Antibody Fv against the DUF6686 family protein from Fulvivirga: sequence changes and their predicted effects

Target, DUF6686 family protein: MNCNIETLIVTKNGAITQCRDCQRIGFTFKNLLIGFDPDQFVGFGRFLSRINFEKHCIRHSAKPPYLIINTCHHDIQFALFREEFEEFRDMAQQAKLMLEVLGILGPC

Starting antibody, heavy chain (HC) and light chain (LC), each numbered sequentially from its first residue: VH: QVQLVESGGGLVKPGGSLRLSCAASGFTISSNVMNWVRQAPGKGLEWVGRIRSKGRGYTTDHAAPVKGRFAISRDDSENTLYLQMNSLKTEDTAVYYCTTALRGYDGDRPTVVAVWGQGTMVTVSS VL: DIQMTQSPSSLSASVGDRVTITCRAGQSIEKLLNWYQQKPGKAPKLLIYAASILQSGVPSRFSGSGSGTDFTLTISSLQREDFATYYCQQFRGLPSFGGGTKVEIK

Folding the sequences together gives this model.
Amino acid sequence: MNCNIETLIVTKNGAITQCRDCQRIGFTFKNLLIGFDPDQFVGFGRFLSRINFEKHCIRHSAKPPYLIINTCHHDIQFALFREEFEEFRDMAQQAKLMLEVLGILGPC
Amino acid sequence: QVQLVESGGGLVKPGGSLRLSCAASGFTISSNVMNWVRQAPGKGLEWVGRIRSKGRGYTTDHAAPVKGRFAISRDDSENTLYLQMNSLKTEDTAVYYCTTALRGYDGDRPTVVAVWGQGTMVTVSS
Amino acid sequence: DIQMTQSPSSLSASVGDRVTITCRAGQSIEKLLNWYQQKPGKAPKLLIYAASILQSGVPSRFSGSGSGTDFTLTISSLQREDFATYYCQQFRGLPSFGGGTKVEIK
């Protein structure tokens, strides 16, 4: 099946896309692509919006603080510095806004 | 290029029925939420209802004043949105618009493009 | 339904004036608000979506701001083609429009 991919947002380090045909959402950040169904994507964005970087980050004397974000695969995680996490979270929020304007997600 | 065109408006007596159509050209409606919005003469805009895409189960929502009297449907193969209006009242007199939002691009930057029809006039009068 | 209070209901202004139109939501709608322009006998035209994002092709003199309950549409230097009625629309819940603001030539 051919998938008609449309871009929801593009940033320095990634993009979020949606297939018009199957509605699957692709979230690319750096070298990793994660696929979501729309409801899973909304849940993920809500999860990201609740994260307090200062409270949840890992502090290491030799490195800047970083935050671990789980994926659906238990062996694959994002490790994000503050600016990377802010970009990552903001991408999800902007893609959600785009989908809501387009009427795809619909609140509640 | 992209266009929505409403049809089916006219004069009808209170208690009557009408079916409005909204034909899309230049894009396919299959992945879009489609909306009806109305405007009584000299008044503001009023959202009437919406129907979601197949991927969202074709679910509908309606504004309270029309719930139970109006039904929204779509035929994606005909690229057409419908509004069935039953038990019409004089306060339903309005221009009826169909509208949707499309994905667009400004260069490589994703944007939104709103599409509105020109409207069709429905007059409910004895 | 989420109530949208738009003010003023009308205003008179001259070309070159800065114009500010406000909408207040009865509860938080985050950034889920659009602004439309409508000229007599025409369908509405989307100016701004998601509170602050300019729709493609809309002049940069238009801007939107706000989040939560209070939102503002600003026209930095009014032009003759900007005389129209402006509507906000929330889509946090079932969509609803503000009452409109008619911008008239002074």

All structures and binding effects described here were computed; nothing was measured in a laboratory.

1. The first candidate combined HC p.Leu102Asp + LC p.Tyr49Trp, and the pair gave a predicted gain, so both changes entered the working design. HC Leu102, in CDR-H3, had made only marginal contact with target Leu102; Asp102 sat loosely near target Arg20 and Leu102. LC Tyr49, a framework residue just before CDR-L2, had packed against target Val101, and Trp49 covered Met98 as well. The larger aromatic surface probably suits this greasy stretch of helix. HC Tyr105 lost its contacts with target Thr7, while HC Arg52 gained a hydrogen bond to the backbone of Pro107. The two changes came together, so their shares could not be separated.

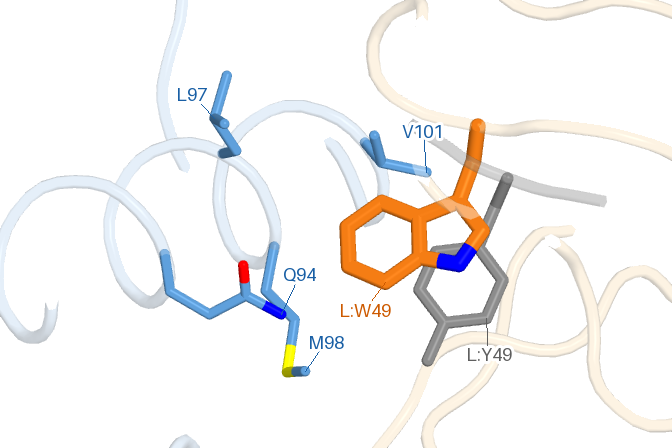
LC p.Tyr49Trp with the old side chain in gray, the new one in orange and target residues Gln94, Leu97, Met98 and Val101 in blue. Here and below, any dashes link polar atoms that lie close in one sampled model; a bond that most other predictions lack is treated as absent in the text.

2. Next came HC p.Ala101Pro + LC p.Ala50Arg. This candidate is predicted to be strongly deleterious, and the working design stayed as it was. HC Ala101, in CDR-H3, had rested on target Val101 and Leu102, and LC Ala50, in CDR-L2, on target Leu97. With both replaced, the model no longer settled on a reliable placement, so there are no new contacts to interpret. One plausible reason is that arginine brought bulk and charge to a spot where a small, nonpolar side chain had faced a leucine. Proline may have contributed too, and the pair does not show which change did the harm.

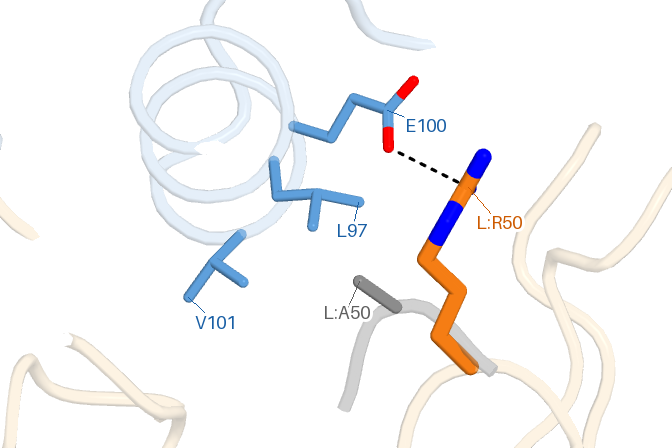
LC p.Ala50Arg, shown with target residues Leu97, Glu100 and Val101.

3. Four heavy-chain changes followed: HC p.Val33Gln + p.Gly55Ala + p.Thr59Trp + p.Arg103Phe. Together they brought a predicted gain and were all kept. In CDR-H3, Arg103 had paired with target Glu6 and hydrogen-bonded to Gln18, but it also sat close to the like-charged Arg20. Phe103 gave up the polar contacts and packed against Glu6, Leu8, Arg20, Leu102 and Ile104. Burying an aromatic ring among these side chains may be worth more than the charge pair it replaced. In CDR-H1, Gln33 stayed on target Gly103, as valine had. In CDR-H2, Ala55 newly touched Gln23, whereas Trp59 found no lasting partner. The credit belongs to the group.

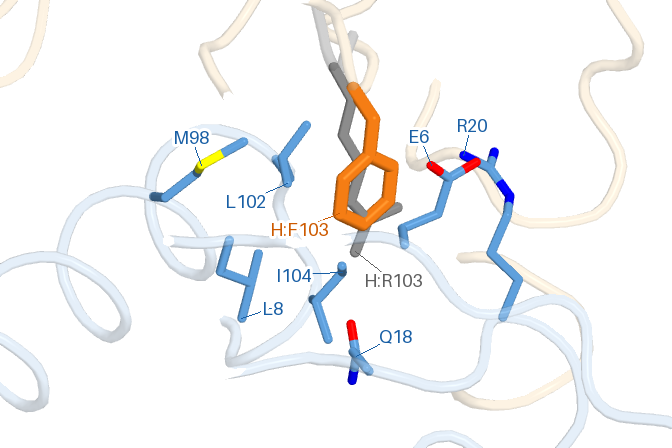
HC p.Arg103Phe, shown with target residues Glu6, Leu8, Gln18, Arg20, Met98, Leu102 and Ile104.

4. The fourth candidate carried HC p.Arg52Tyr + p.Thr111Tyr. A large predicted loss resulted, and neither change was kept. Arg52, in CDR-H2, had been hydrogen-bonding to the backbone of target Gly103, while Thr111, in CDR-H3, only brushed Met98. No trustworthy placement emerged for the candidate. Losing arginine's reach to the target's C-terminal loop may have hurt, but a bulky tyrosine at 111 could equally be to blame.

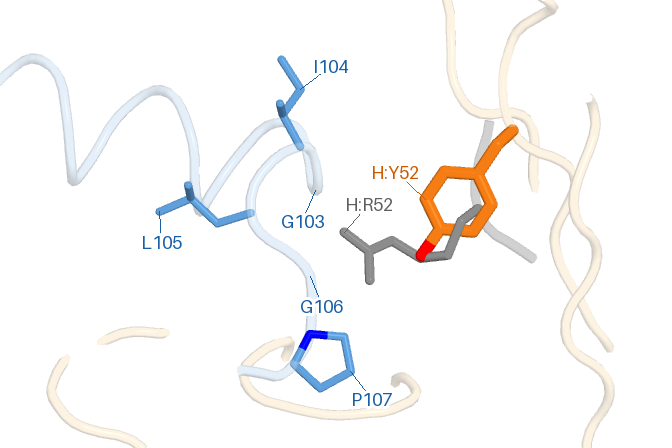
HC p.Arg52Tyr, shown with target residues Gly103, Ile104, Leu105, Gly106 and Pro107.

5. HC p.Val112Phe + LC p.Leu32Lys came next and is predicted to be highly deleterious; the working design was unchanged. HC Val112, in CDR-H3, had nestled against target Met98, Val101 and Leu102, and LC Leu32, in CDR-L1, against Glu100. In the candidate the antibody was modelled in a different position: Phe112 had no lasting contact and Lys32 lay against Leu105 instead. Phenylalanine is probably too large for the space valine filled, although the lysine may also have helped to shift the antibody.

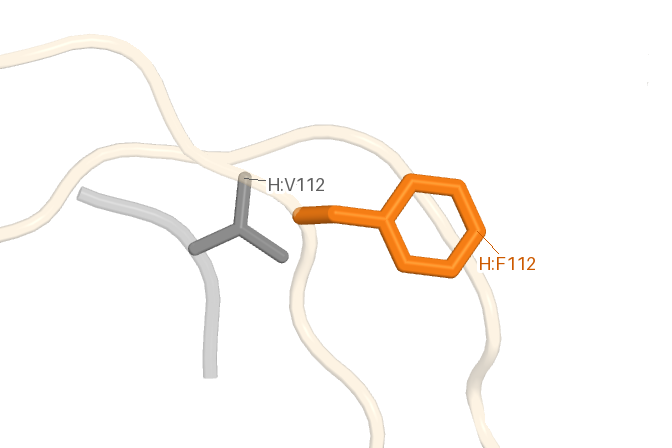
HC p.Val112Phe, with the old binder laid onto the new pose; no target residue lies close enough to be drawn.

6. This candidate joined HC p.Arg52Tyr + p.Asp102Leu + p.Phe103Arg with LC p.Pro95Ser. It showed a predicted loss and was set aside. HC Asp102 had by then formed a salt bridge with target Arg20, and Leu102 left only slight contact with target Leu102. Arg103 recovered the charge pair with Glu6 and the hydrogen bond to Gln18, but gave up phenylalanine's packing on Leu8, Arg20 and Ile104. Tyr52 exchanged its backbone hydrogen bond for packing on Gly106 and Pro107. LC residue 95, in CDR-L3, touched nothing lasting in either form. Leaving Arg20 without its acidic partner is a likely part of the loss, though the group cannot prove it.

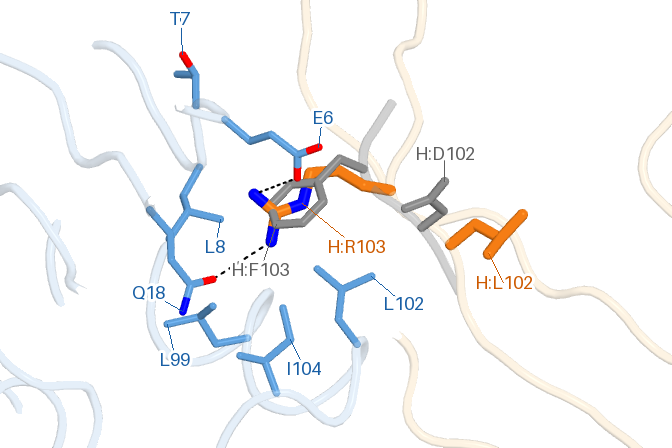
HC p.Phe103Arg and p.Asp102Leu, shown with target residues Glu6, Thr7, Leu8, Gln18, Leu99, Leu102 and Ile104.

7. Candidate seven was HC p.Arg52Tyr + p.Phe103Arg with LC p.Leu32Tyr + p.Trp49Tyr. The model predicts a large loss, so nothing was carried forward. HC Arg103 again paired with target Glu6 and again sat near Arg20, where like charges repel. LC Tyr49 kept Val101 but lost Met98. LC Tyr32 actually added contacts, hydrogen-bonding to Lys96 and packing on Leu97 and Glu100. The new polar contacts evidently did not make up for what was lost, perhaps because less nonpolar surface was covered.

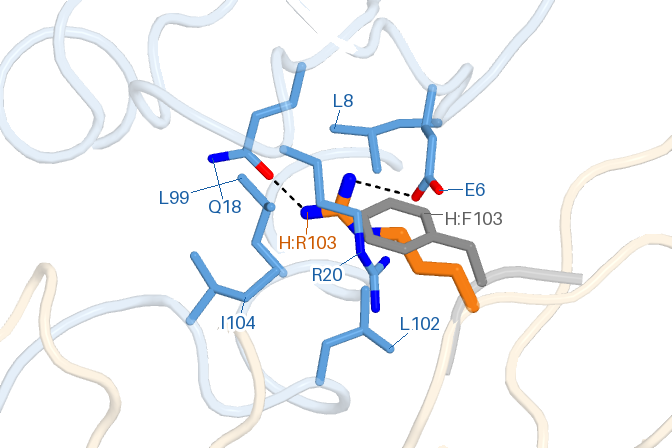
HC p.Phe103Arg, shown with target residues Glu6, Leu8, Gln18, Arg20, Leu99, Leu102 and Ile104.

8. HC p.Arg56Phe + p.Pro110Tyr + p.Thr111Ile and LC p.Trp49Leu were then tried together. They are predicted to be strongly deleterious, and the working design stood. HC Pro110 had packed on target Thr7 and Leu8, and LC Trp49 on Met98 and Val101; HC Arg56 and Thr111 had only light contacts. The interface could not be modelled with confidence afterwards. Losing the broad tryptophan surface may have mattered, but four simultaneous changes leave the cause open.

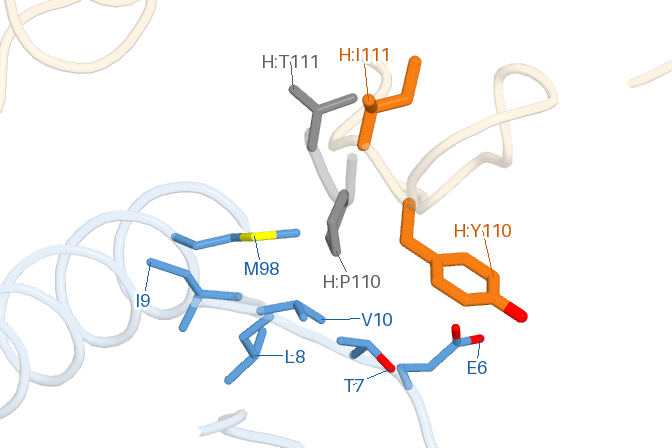
HC p.Pro110Tyr and p.Thr111Ile, laid onto the earlier design's pose, with target residues Glu6, Thr7, Leu8, Ile9, Val10 and Met98.

9. HC p.Tyr105Phe + LC p.Phe91Tyr differ from the working design by a single hydroxyl each, one removed and one added. Even so, the predicted loss was large and both were dropped. HC Tyr105, in CDR-H3, had lightly touched target Thr7, and LC Phe91, in CDR-L3, had packed on Glu100 and Val101. The candidate had no dependable modelled placement. An added hydroxyl may fit poorly in the nonpolar contact around LC 91, but the pair leaves that unsettled.

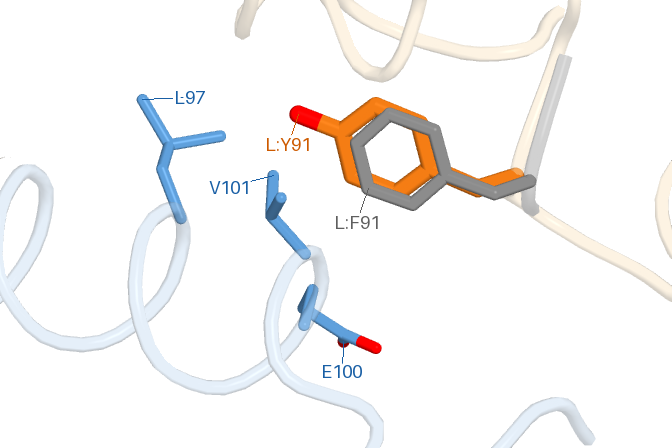
LC p.Phe91Tyr, laid onto the earlier design's pose, with target residues Leu97, Glu100 and Val101.

10. With HC p.Arg50Lys + LC p.Phe91Trp, the candidate is again predicted to be far worse than the working design, which was retained. HC Arg50, in CDR-H2, had no lasting contact with the target, while LC Phe91 still lay on Glu100 and Val101. Once more the model gave no reliable placement. Tryptophan's extra bulk at LC 91 is a reasonable suspect, given that HC 50 was not in steady contact, but this pair does not isolate it.

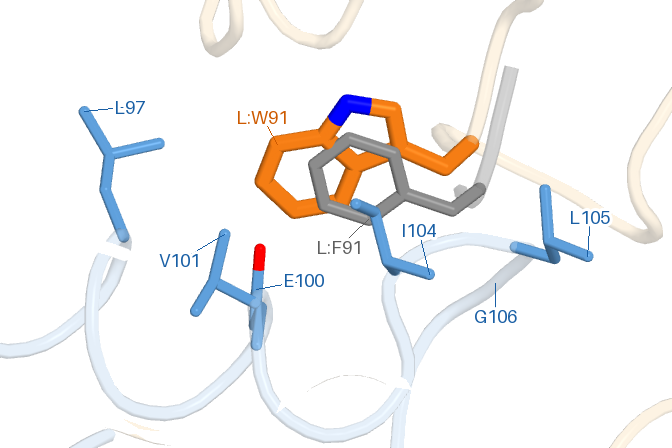
LC p.Phe91Trp, shown with target residues Leu97, Glu100, Val101, Ile104, Leu105 and Gly106.

11. HC p.Ala101Lys was tested alone. It brought a predicted gain and joined the working design. Ala101 had packed on target Val101 and Leu102; Lys101 kept Val101 only. Elsewhere, HC Ser31 no longer packed on Arg20, and LC Glu30 lost its salt bridge with Lys96. These contacts do not explain the improvement.

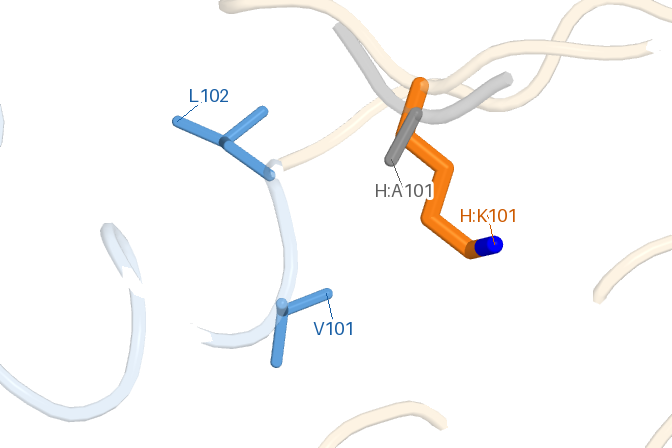
HC p.Ala101Lys, shown with target residues Val101 and Leu102.

12. LC p.Phe91Trp returned, this time by itself, and the predicted loss was large; phenylalanine stayed. Trp91 still packed on target Glu100 and Val101, and LC Trp49 even reached Leu97, but LC Leu32 came away from Glu100. The larger ring probably crowds its neighbors, since the direct contacts survived.

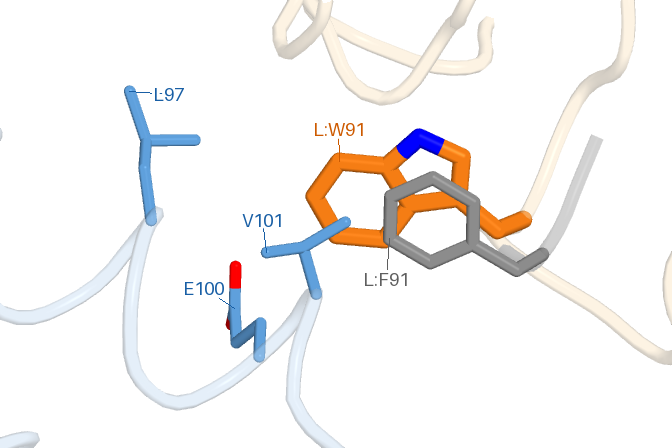
LC p.Phe91Trp as a single change, shown with target residues Leu97, Glu100 and Val101.

13. For HC p.Tyr105His, also a single change, the outcome was a predicted loss, and tyrosine was kept. In the working design Tyr105 hydrogen-bonded to target Glu6 and to the backbone of Thr7, and packed on Thr7. His105 only grazed Glu6. HC Asn32 gained a hydrogen bond to Arg20, which did not compensate. The smaller histidine ring probably cannot serve both strand residues as tyrosine does.

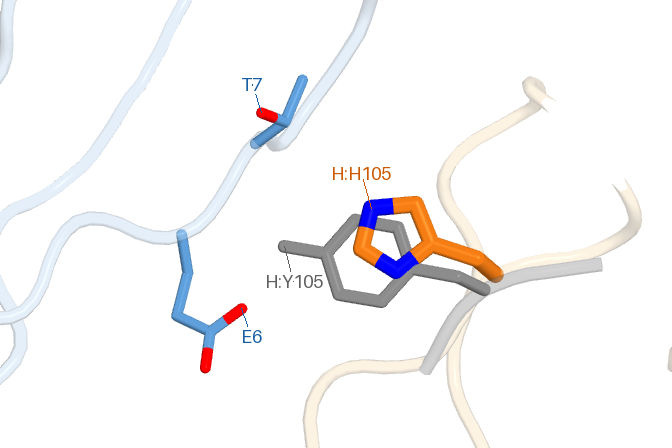
HC p.Tyr105His, shown with target residues Glu6 and Thr7.

14. LC p.Arg92Gln is predicted to be neutral, and the working design kept its arginine. Arg92, in CDR-L3, had barely reached target Pro107, and Gln92 had no lasting contact. Some heavy-chain contacts with the C-terminal loop shifted, including the loss of HC Arg56's hydrogen bond to the backbone of Ile104. A side chain contributing so little at the interface probably had little to lose.

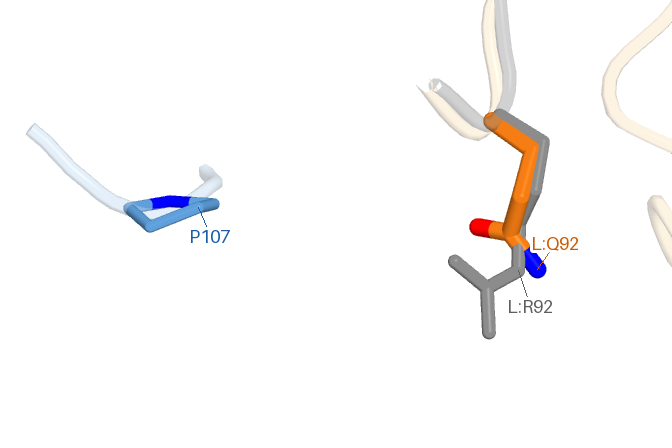
LC p.Arg92Gln, shown with target residue Pro107.

15. The last candidate, HC p.Asp102Leu, is predicted to be severely deleterious on its own, so aspartate remained. Asp102 had held a salt bridge with target Arg20; Leu102 only skimmed target Leu102. HC Phe103 picked up Met98, but HC Tyr105 lost its hydrogen bonds to Glu6 and the Thr7 backbone. Removing the negative charge that faces Arg20 is the likeliest cause.

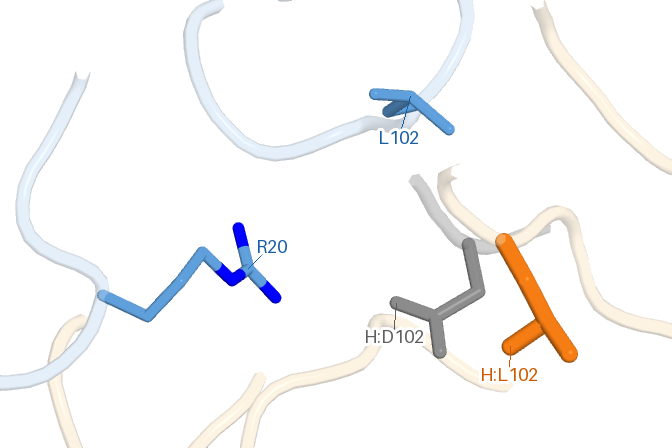
HC p.Asp102Leu, shown with target residues Arg20 and Leu102.

The best design overall was therefore the one reached with HC p.Ala101Lys. It carries HC p.Val33Gln, p.Gly55Ala, p.Thr59Trp, p.Ala101Lys, p.Leu102Asp and p.Arg103Phe, plus LC p.Tyr49Trp, and its predicted gain over the starting antibody is large.

Final design, HC and LC: VH: QVQLVESGGGLVKPGGSLRLSCAASGFTISSNQMNWVRQAPGKGLEWVGRIRSKARGYWTDHAAPVKGRFAISRDDSENTLYLQMNSLKTEDTAVYYCTTKDFGYDGDRPTVVAVWGQGTMVTVSS VL: DIQMTQSPSSLSASVGDRVTITCRAGQSIEKLLNWYQQKPGKAPKLLIWAASILQSGVPSRFSGSGSGTDFTLTISSLQREDFATYYCQQFRGLPSFGGGTKVEIK

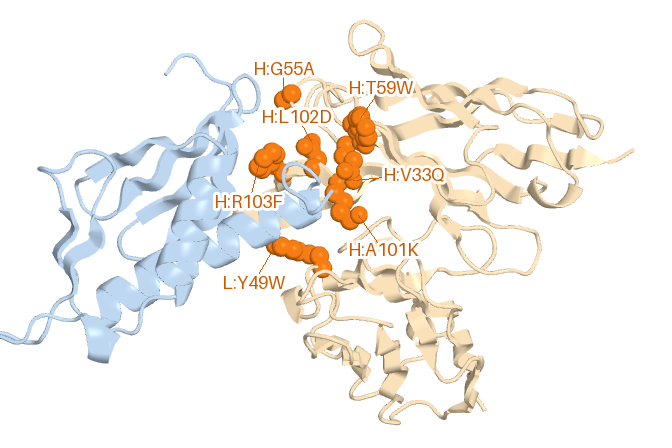
The whole final complex, with the target in pale blue, the binder in pale orange and the side chains that differ from the start as orange spheres.

What does this target want from a binder? The predictions favor an acidic residue at HC 102, facing target Arg20; this is among the firmest lessons, because reverting aspartate to leucine alone was very costly. They also favor tyrosine at HC 105, where it can reach Glu6 and Thr7, and phenylalanine at LC 91, against Glu100 and Val101. Tryptophan there failed even alone, and tyrosine failed in a pair.

Other preferences are less certain. Phenylalanine at HC 103 and tryptophan at LC 49 arrived in favorable groups, and the groups that removed them did worse, which suggests broad aromatic surface against the nonpolar parts of the site. Arginine at HC 52, valine at HC 112 and leucine at LC 32 look worth keeping, but their replacements were tested only in combination. Lysine at HC 101 was favorable alone, for reasons the contacts do not reveal, whereas proline there appeared only in a failed pair. LC 92 seems tolerant, at least of glutamine.

The predictions advise against trading nonpolar packing for polar contacts at HC 103, enlarging LC 91, or leaving Arg20 without its acidic partner. They also urge caution with a large charged residue at LC 50 and with extra bulk at HC 112.